The target is the Antitoxin SocA-like Panacea domain-containing protein from Lysinibacillus.

Target sequence: MVRPYDANTIADFVIQDSSSRGTPVSNLKLQKILYFLQAKYLTEFNKKLFHNEIQKWKYGPVVPDVYFRFDHYGASNIEEVPKEIDFSEFFDFFSSQEETFLFESEDDKEEVADEDKQMIKDALTNLLPYDPFRLVHLTHEHKAWLNDSSKIANGEKDISYSDDEIRFDFITNPKFQIWSK

Starting minibinder: DRLAALLRRLEKVEAELEEFGDDADDDEFESLVSPPDNASPEVQRRRMLLRLKYYVLRKIYRHNAAQ

Folding the sequences together gives this model.
């Protein structure tokens, strides 16, 4: 019954926790943190933290589902979890009452379990001090990214990390596990 | 049904996105250096369409997970 989280559930928790510490994250840093949290869970539990894909972009790993939620922030810090998406400009995409369910309140709001909250908080203690471009540089050294670097440089889109690629990289190179000290 | 409606909306959003052409790489750099609210109307519309795309994809995922 329990599935991996939605990445936005994890992102909201990261935004809340980082802001409460006085170290809010930008979209760039948020994407790298999500990747390292997924890597932590794959490495330590052989399980995904979140189900959403992670893609290989020029500036490292990105979770597009989260990225496009925050790309209008530019380089600015995300200081609080924003309200739900406002699609009023695109209301004409939804032409019938049956499609109004797309705007219904989420009755099944997902919460991070207390055990996972603590594990994520512990990882964030070590991840939050990193400059986001330092994190980008570190991810460029990972074999999964390097194996596709020519495709990425040529502008090829929709290149995803596999769980096995991530797990293999981090198990064989324990120094990549920067969430632990 | 709901899945069919979601798939039709996804198709419509993706068709609209094709009018913009390319490249998440350029958008990633722009997002890294641009201040908020400084994007052209065309960039703002593309960003909203991408947010809508992933919103619809999340709804599809939840529908399938409930099966």
């Amino acid at each position: 019954m329990v599935r991996p989280y939605d990445a936005n559930t994890i992102a909201d928790f990261v935004i809340q926790d980082s802001s409460s510490r006085g170290t809010p994250v930008s979209n760039l840093k948020l994407q790298k943190i999500l990747y390292f949290l997924q890597a932590k869970y794959l490495t330590e539990f052989n399980k995904k933290l979140f189900h959403n894909e992670i893609q290989k972009w020029k500036y490292g790993p990105v979770v597009p589902d989260v990225y496009f939620r925050f790309d209008h922030y530019g380089a600015s810090n995300i200081e609080e979890v924003p309200k739900e998406i406002d699609f009023s400009e695109f209301f004409d995409f939804f032409s019938s009452q049956e499609e109004t369910f797309l705007f219904e309140s989420e009755d099944d709001k997902e919460e991070v379990a207390d055990e996972d909250k603590q594990m994520i908080k512990d990882a964030l203690t070590n991840l939050l001090p990193y400059d986001p471009f330092r994190l980008v540089h570190l991810t460029h050294e990972h074999k999964a990214w390097l194996n596709d670097s020519s495709k990425i440089a040529n502008g090829e889109k929709d290149i995803s990390y596999s769980d096995d690629e991530i797990r293999f990289d981090f198990i064989t190179n324990p120094k990549f596990q920067i969430w632990s000290k | 049904d709901r899945l069919a409606a979601l798939l039709r909306r996804l198709e419509k959003v993706e068709a609209e996105l094709e009018e913009f052409g390319d490249d998440a790489d350029d958008d990633e750099f722009e997002s890294l250096v641009s201040p908020p609210d400084n994007a052209s109307p065309e960039v703002q519309r593309r960003r909203m369409l991408l947010r809508l795309k992933y919103y619809v994809l999340r709804k599809i995922y939840r529908h399938n997970a409930a099966q």

All structures and binding outcomes here are computed, not measured.

What does p.Ala24Val do at a binder position with no lasting target contact?

Predicted binding is essentially unchanged, and the starting design stays. Valine finds no steady partner either, which probably explains the indifference.

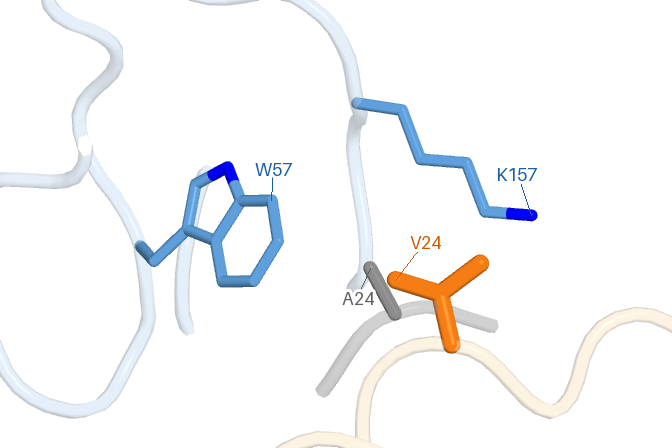
The p.Ala24Val change near target Trp57 and Lys157, with the old side chain gray, the new one orange and target residues blue. In every panel, a dashed line is a polar contact in that particular model; the text goes by what most predictions agree on, which may be fewer bonds.

Binder Leu49 rests on target Phe93, and Tyr61 on target His51. How do p.Leu49Val and p.Tyr61Asn fare together?

They bring a large predicted loss, and the binder can no longer be placed reliably. Smaller side chains may leave both aromatic partners uncovered.

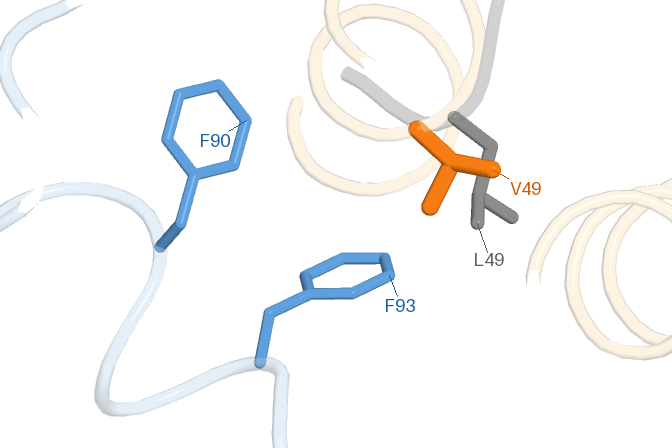
The p.Leu49Val change beside target Phe90 and Phe93.

What follows p.Tyr54Gln, which replaces a ring lying against target Pro64, Asp65 and Phe68?

The design is predicted to bind more weakly. Gln54 touches target Arg69 instead, suggesting that the original patch prefers a broad ring.

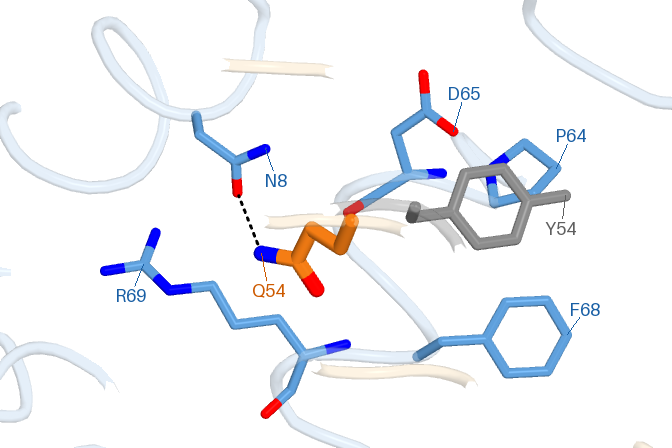
The p.Tyr54Gln change among target Pro64, Asp65, Phe68 and Arg69.

What if that tyrosine undergoes p.Tyr54Arg, while p.Phe29Leu alters a contact with target Tyr59?

The modelled interface deteriorates. Arg54 keeps the tyrosine's partners and adds a salt bridge to target Asp65, while Leu29 makes no lasting contact. Either missing ring could be responsible.

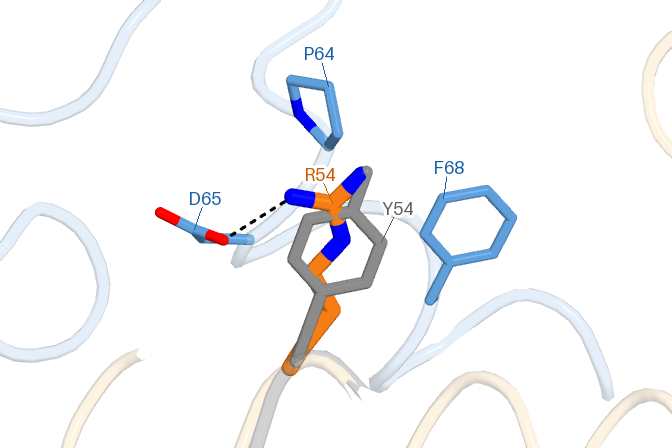
The p.Tyr54Arg change beside target Pro64, Asp65 and Phe68.

Binder Arg62, in the third helix, forms a salt bridge with target Glu106. What comes of p.Arg62Leu?

The variant is predicted to bind more tightly and becomes the best design so far. Leu62 lies against target Asp108 and Glu110, while binder Arg2 gains a salt bridge to that aspartate and hydrogen bonds to the target backbone at Phe101 and Leu102. The benefit may therefore be partly indirect.

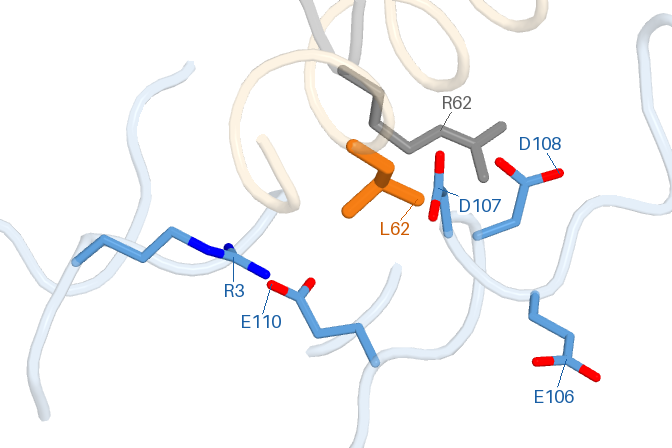
The p.Arg62Leu change near target Glu106, Asp108 and Glu110.

Binder Ser31 now hydrogen-bonds to target Tyr67, and Arg51 touches target Phe68 and Arg69 while pairing with Glu89. What do p.Ser31Glu and p.Arg51Leu do?

The predicted loss is large, leaving no dependable binding arrangement. Removing a positive charge and adding a negative one may suit this acid-rich surface poorly.

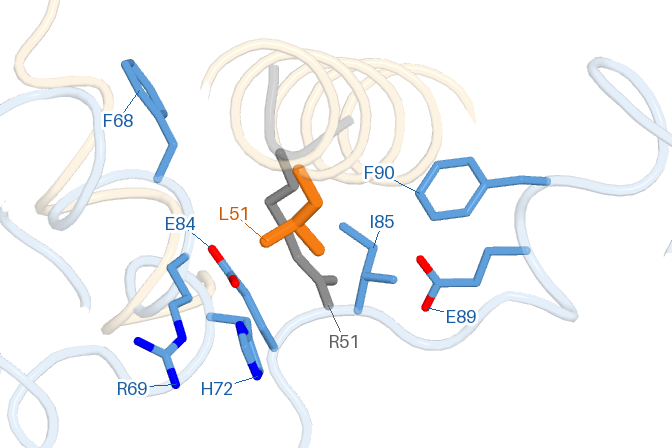
The p.Arg51Leu change overlaid on the earlier pose, near target Phe68, Arg69 and Glu89.

How do p.Met48Arg, p.Arg51Glu, p.Arg58Glu and p.Leu62Lys fare? Besides the contacts just described for binder positions 51 and 62, Met48 touches target Glu89 and Phe90, and Arg58 meets target Asp6, Asn8 and Glu84.

The design is predicted to bind far more weakly, and its placement is uncertain. Reversing two charges beside target acids plausibly causes repulsion, though no change is isolated.

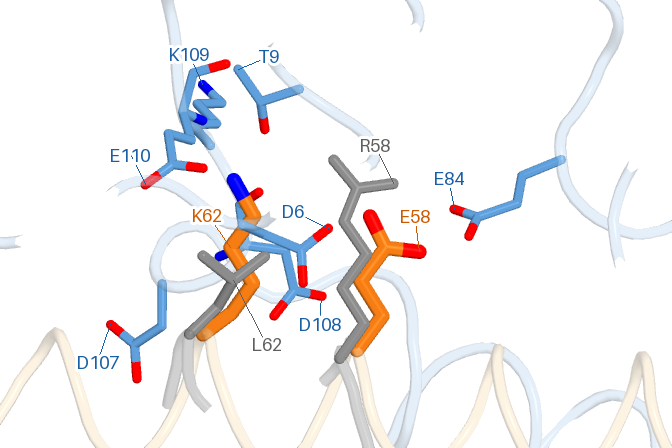
The p.Arg58Glu and p.Leu62Lys changes overlaid on the earlier pose, near target Asp6, Glu84, Asp108 and Glu110.

With binder Arg47 against target Asp71 and Leu49 against target Phe93, what follows p.Arg47Val and p.Leu49His?

The modelled interface deteriorates sharply, with no trustworthy new contacts. Both steps replacing Leu49 fare badly, hinting that its hydrophobic bulk matters, but each includes another change.

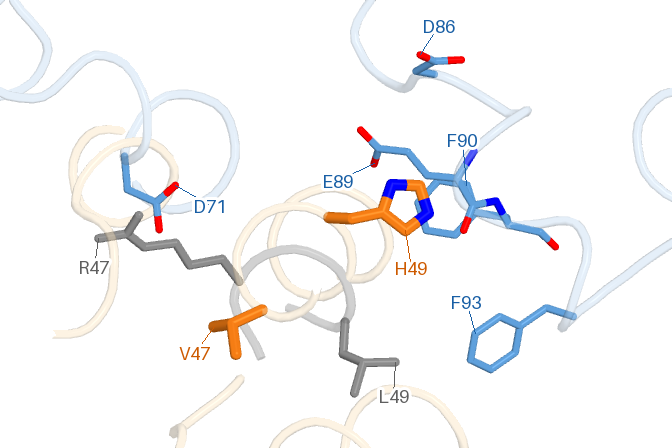
The p.Arg47Val and p.Leu49His changes overlaid on the earlier pose, near target Asp71, Phe90 and Phe93.

Binder Glu16, Phe29 and Pro36 touch target Phe93, Tyr59 and Tyr73 respectively, and Leu52 sits among target Phe90, Phe93 and Phe94. What about p.Glu16Lys, p.Phe29Asp, p.Pro36Ala and p.Leu52Met?

This step is a predicted gain, and all four carry forward. Lys16 keeps its predecessor's partner, while Ala36 has none. Asp29 contacts target Trp57, Lys58 and Tyr59, hydrogen-bonding to the lysine's backbone, and Met52 meets target Phe87, Phe90 and Phe94. An acid near lysine and a flexible chain among rings could both help.

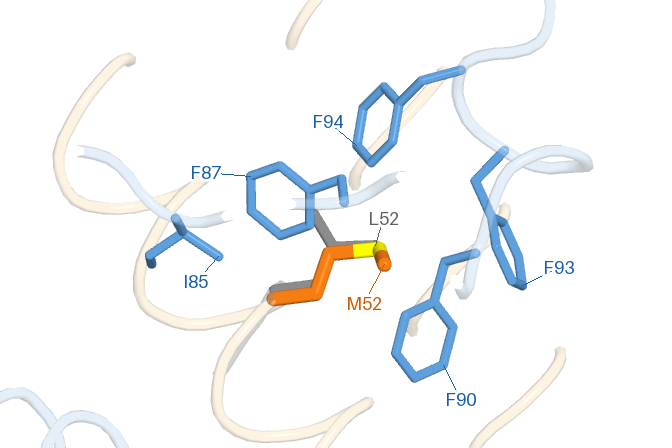
The p.Leu52Met change among target Phe87, Phe90, Phe93 and Phe94.

What happens with p.Glu28Asp and p.Ser31Leu, where the glutamate lies against target Trp57, Tyr67 and Phe68 and the serine hydrogen-bonds to that tyrosine?

The modelled interface improves, and both join the best design so far. Asp28 preserves the glutamate's contacts, while Leu31 settles against target Asp71 and Gly74. Added packing may outweigh the lost hydrogen bond, though the shorter acid could also contribute.

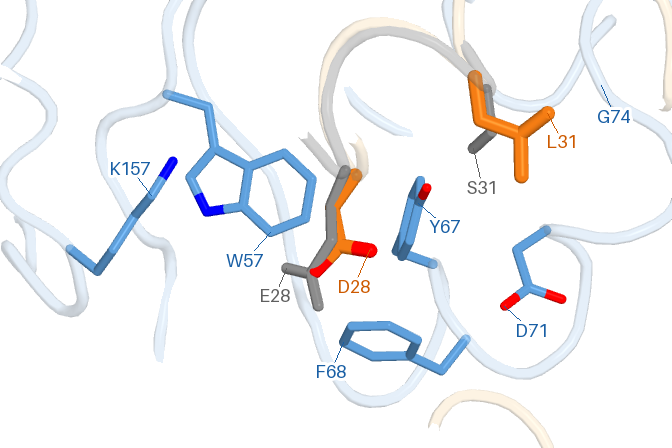
The p.Glu28Asp and p.Ser31Leu changes near target Trp57, Tyr67, Asp71 and Gly74.

Binder Arg2 engages target Phe101, Leu102, Ser105 and Asp108, while Arg58 touches target Asp6 and Asn8 and pairs with Glu84. How do p.Arg2Thr and p.Arg58Lys fare?

A large predicted loss follows, and the binder shifts. Thr2 has no steady partner, and Lys58 pairs with target Asp6. Threonine probably lacks the reach and charge to anchor the first helix, although either change may matter.

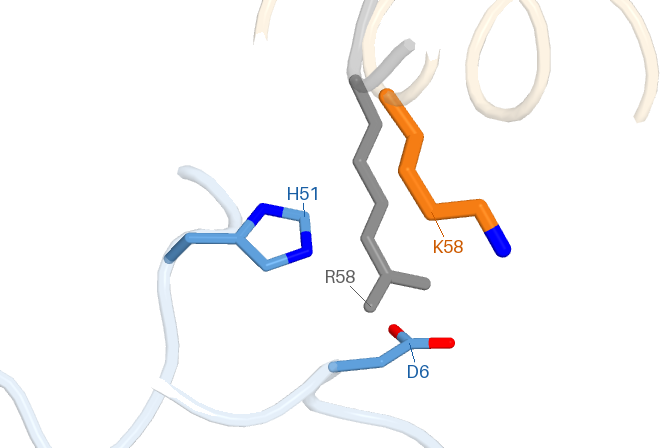
The p.Arg58Lys change near target Asp6 and His51, with the old binder overlaid on the new pose.

What do p.Asp28Phe, p.Val33Phe, p.Met48Trp and p.Tyr61Phe do? In order, the old residues touch the target at Trp57, Tyr67 and Phe68; Tyr59 and Phe133; Glu89 and Phe90; and Pro4, Asp6 and His51.

The variant is predicted to bind more weakly. Most of these contacts persist, but Trp48 loses target Glu89, and Phe61 lacks the hydrogen bond to the target's Pro4 backbone. The missing hydroxyl or the added bulk may be responsible.

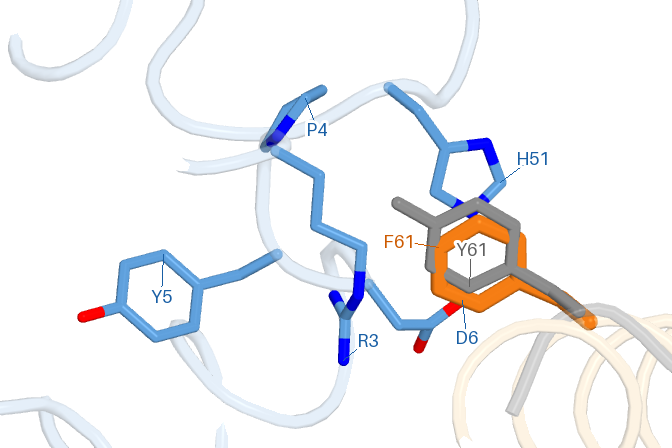
The p.Tyr61Phe change near target Pro4, Tyr5, Asp6 and His51.

Binder Tyr54 still covers target Pro64, Asp65 and Phe68. What does p.Tyr54Arg do alone?

The modelled interface deteriorates greatly, although Arg54 retains those neighbors and forms a salt bridge with the aspartate. Together with the glutamine result, this suggests that the patch values a ring over charge pairing.

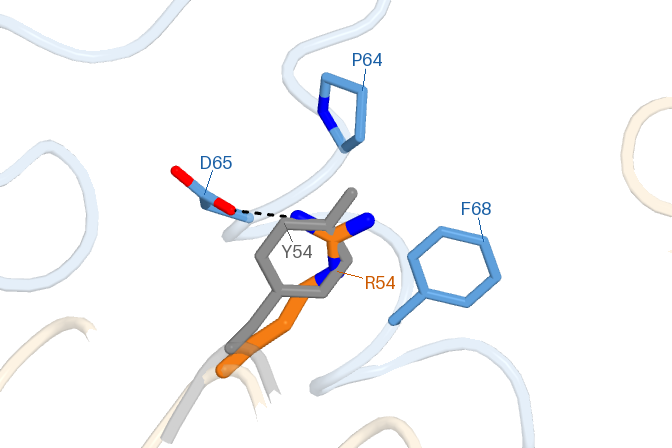
The p.Tyr54Arg change with target Pro64, Asp65 and Phe68.

What follows p.Leu6Phe, p.Arg9Ile, p.Glu30Phe and p.Leu62Ile? The old residues' target partners are, respectively, Leu102; Phe93, Phe94 and Glu98; Lys58 and Tyr59; and Asp108 and Glu110.

The result is a predicted loss. Phe6 moves to target Phe101, Ile62 keeps only target Asp108, Ile9 offers packing alone, and Phe30 disengages. Binder positions 9 and 30 each surrender a salt bridge and a hydrogen bond, a likely cost.

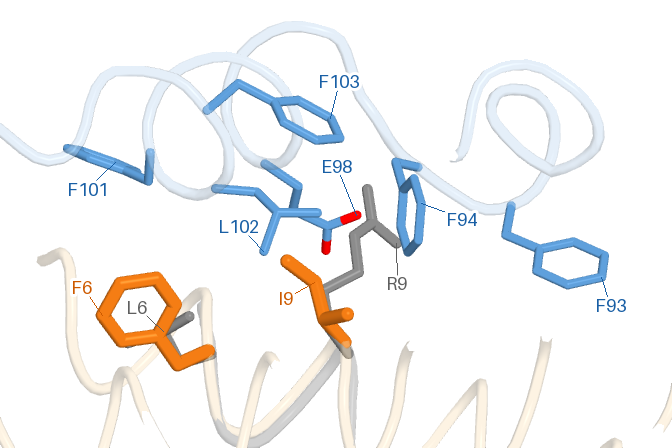
The p.Arg9Ile and p.Leu6Phe changes near target Phe94, Glu98, Phe101 and Leu102.

Binder Asp1 only grazes target Phe101, while Arg51 lies on target Phe68 and Arg69 and now pairs with Asp71. What comes of p.Asp1Glu and p.Arg51Glu?

The design is predicted to bind much more weakly. Glu1 has no lasting partner, and Glu51 pairs with target Arg69 beside Pro82 and Ile85. The charge reversal is the likelier cause, since the first residue hardly participates.

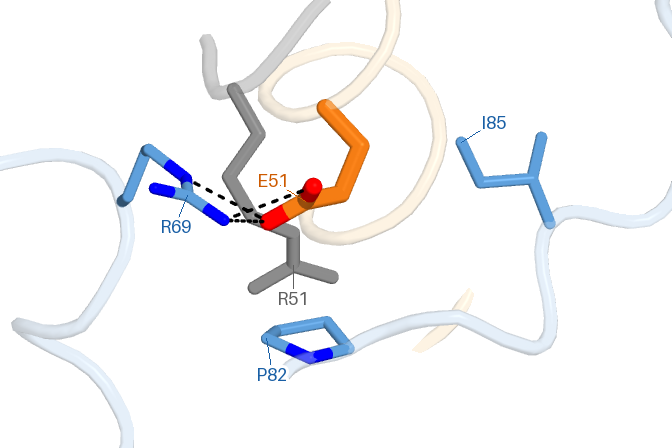
The p.Arg51Glu change near target Arg69, Pro82 and Ile85, with the old binder overlaid on the new pose.

In the binder's second helix, Glu30 engages target Lys58 and Tyr59, Leu31 target Asp71 and Gly74, and Leu32 target Asn27, Leu28, Trp57 and Tyr67. What if p.Glu30Ser, p.Leu31Gln and p.Leu32Asn accompany p.Arg51Val?

There is a large predicted loss, and the binder repositions. Ser30 and Gln31 move to target Trp57 and its neighbors, Asn32 makes only glancing contact, and Val51 meets target Phe68 and Phe87. Lost leucine packing and lost salt bridges may both contribute.

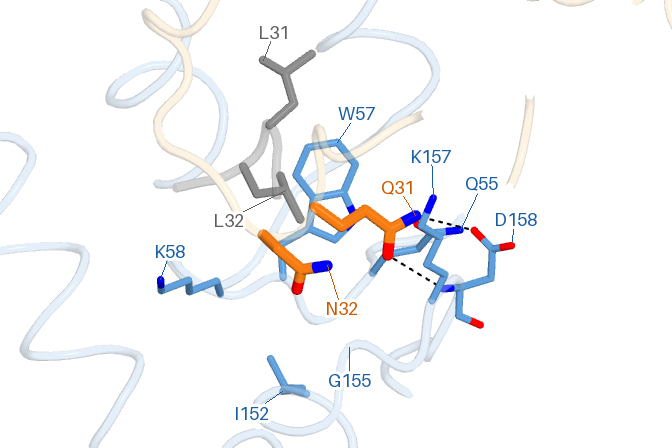
The p.Leu31Gln and p.Leu32Asn changes near target Trp57, Lys58 and Asp158, with the old binder overlaid on the new pose.

How do p.Leu32Glu and p.Arg51Gln fare at those same sites, alongside p.Lys16Arg at target Phe93 and p.Met52Val at target Phe90 and Phe94?

The modelled interface deteriorates severely. Val52 keeps its partners, but the other three new residues merely brush the target. Again, losing the binder's hydrophobic Leu32 and positive Arg51 is a plausible cause.

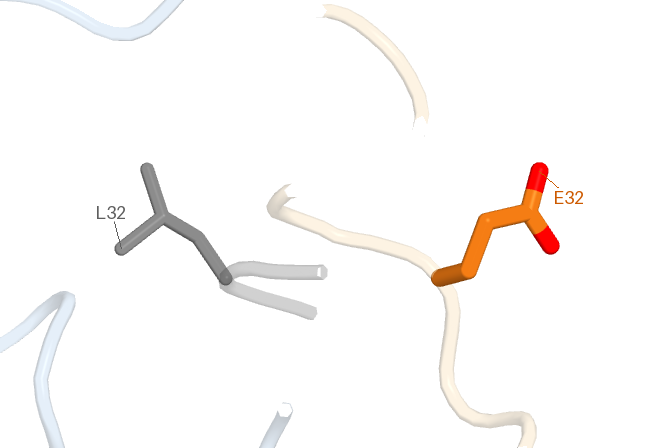
The p.Leu32Glu change, with the old binder overlaid on the new pose and no target residue near enough to draw.

Binder Val33 sits against target Tyr59 and Phe133. What does p.Val33Met do?

It gives a predicted loss. Met33 keeps both partners, but binder Glu30 and Leu32 lose packing against target Tyr59 and Trp57 respectively. The longer chain may displace its neighbors.

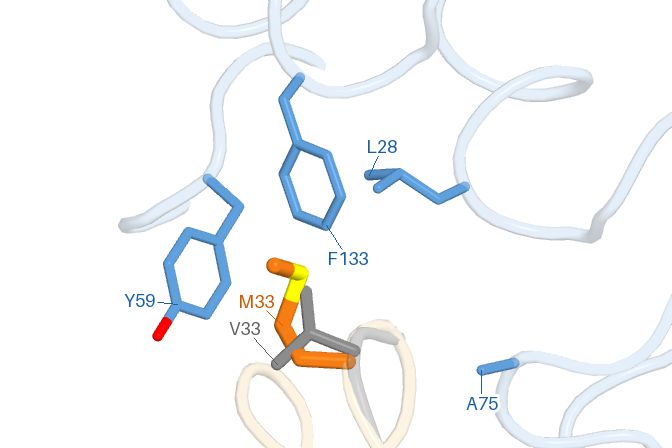
The p.Val33Met change near target Leu28, Tyr59, Ala75 and Phe133.

The best design overall combines p.Glu16Lys, p.Glu28Asp, p.Phe29Asp, p.Ser31Leu, p.Pro36Ala, p.Leu52Met and p.Arg62Leu, and is predicted to bind far more tightly than the start.

Final sequence: DRLAALLRRLEKVEAKLEEFGDDADDDDDELLVSPADNASPEVQRRRMLLRMKYYVLRKIYLHNAAQ

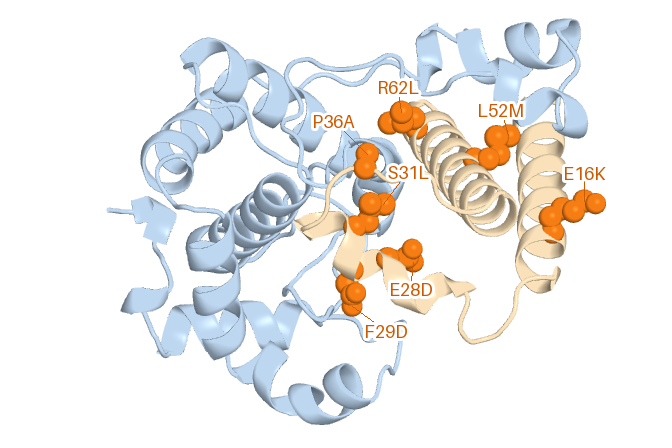
The final complex, with the target pale blue, the binder pale orange and side chains that differ from the start as orange spheres.

The predictions most directly favor a binder with aromatic Tyr54, compact Val33 and leucine rather than arginine at 62. Combined changes suggest keeping Arg2, Arg9, Arg51 and Arg58 near target acids, hydrophobic Leu49 and Met52 against the target's phenylalanines, and Tyr61 for its hydrogen bond. In the binder's second helix, they favor acids at 28 to 30 followed by leucines at 31 and 32. They argue against removing the positive charge at 51, enlarging 33, making 32 polar or trading the ring at 54 for a salt bridge.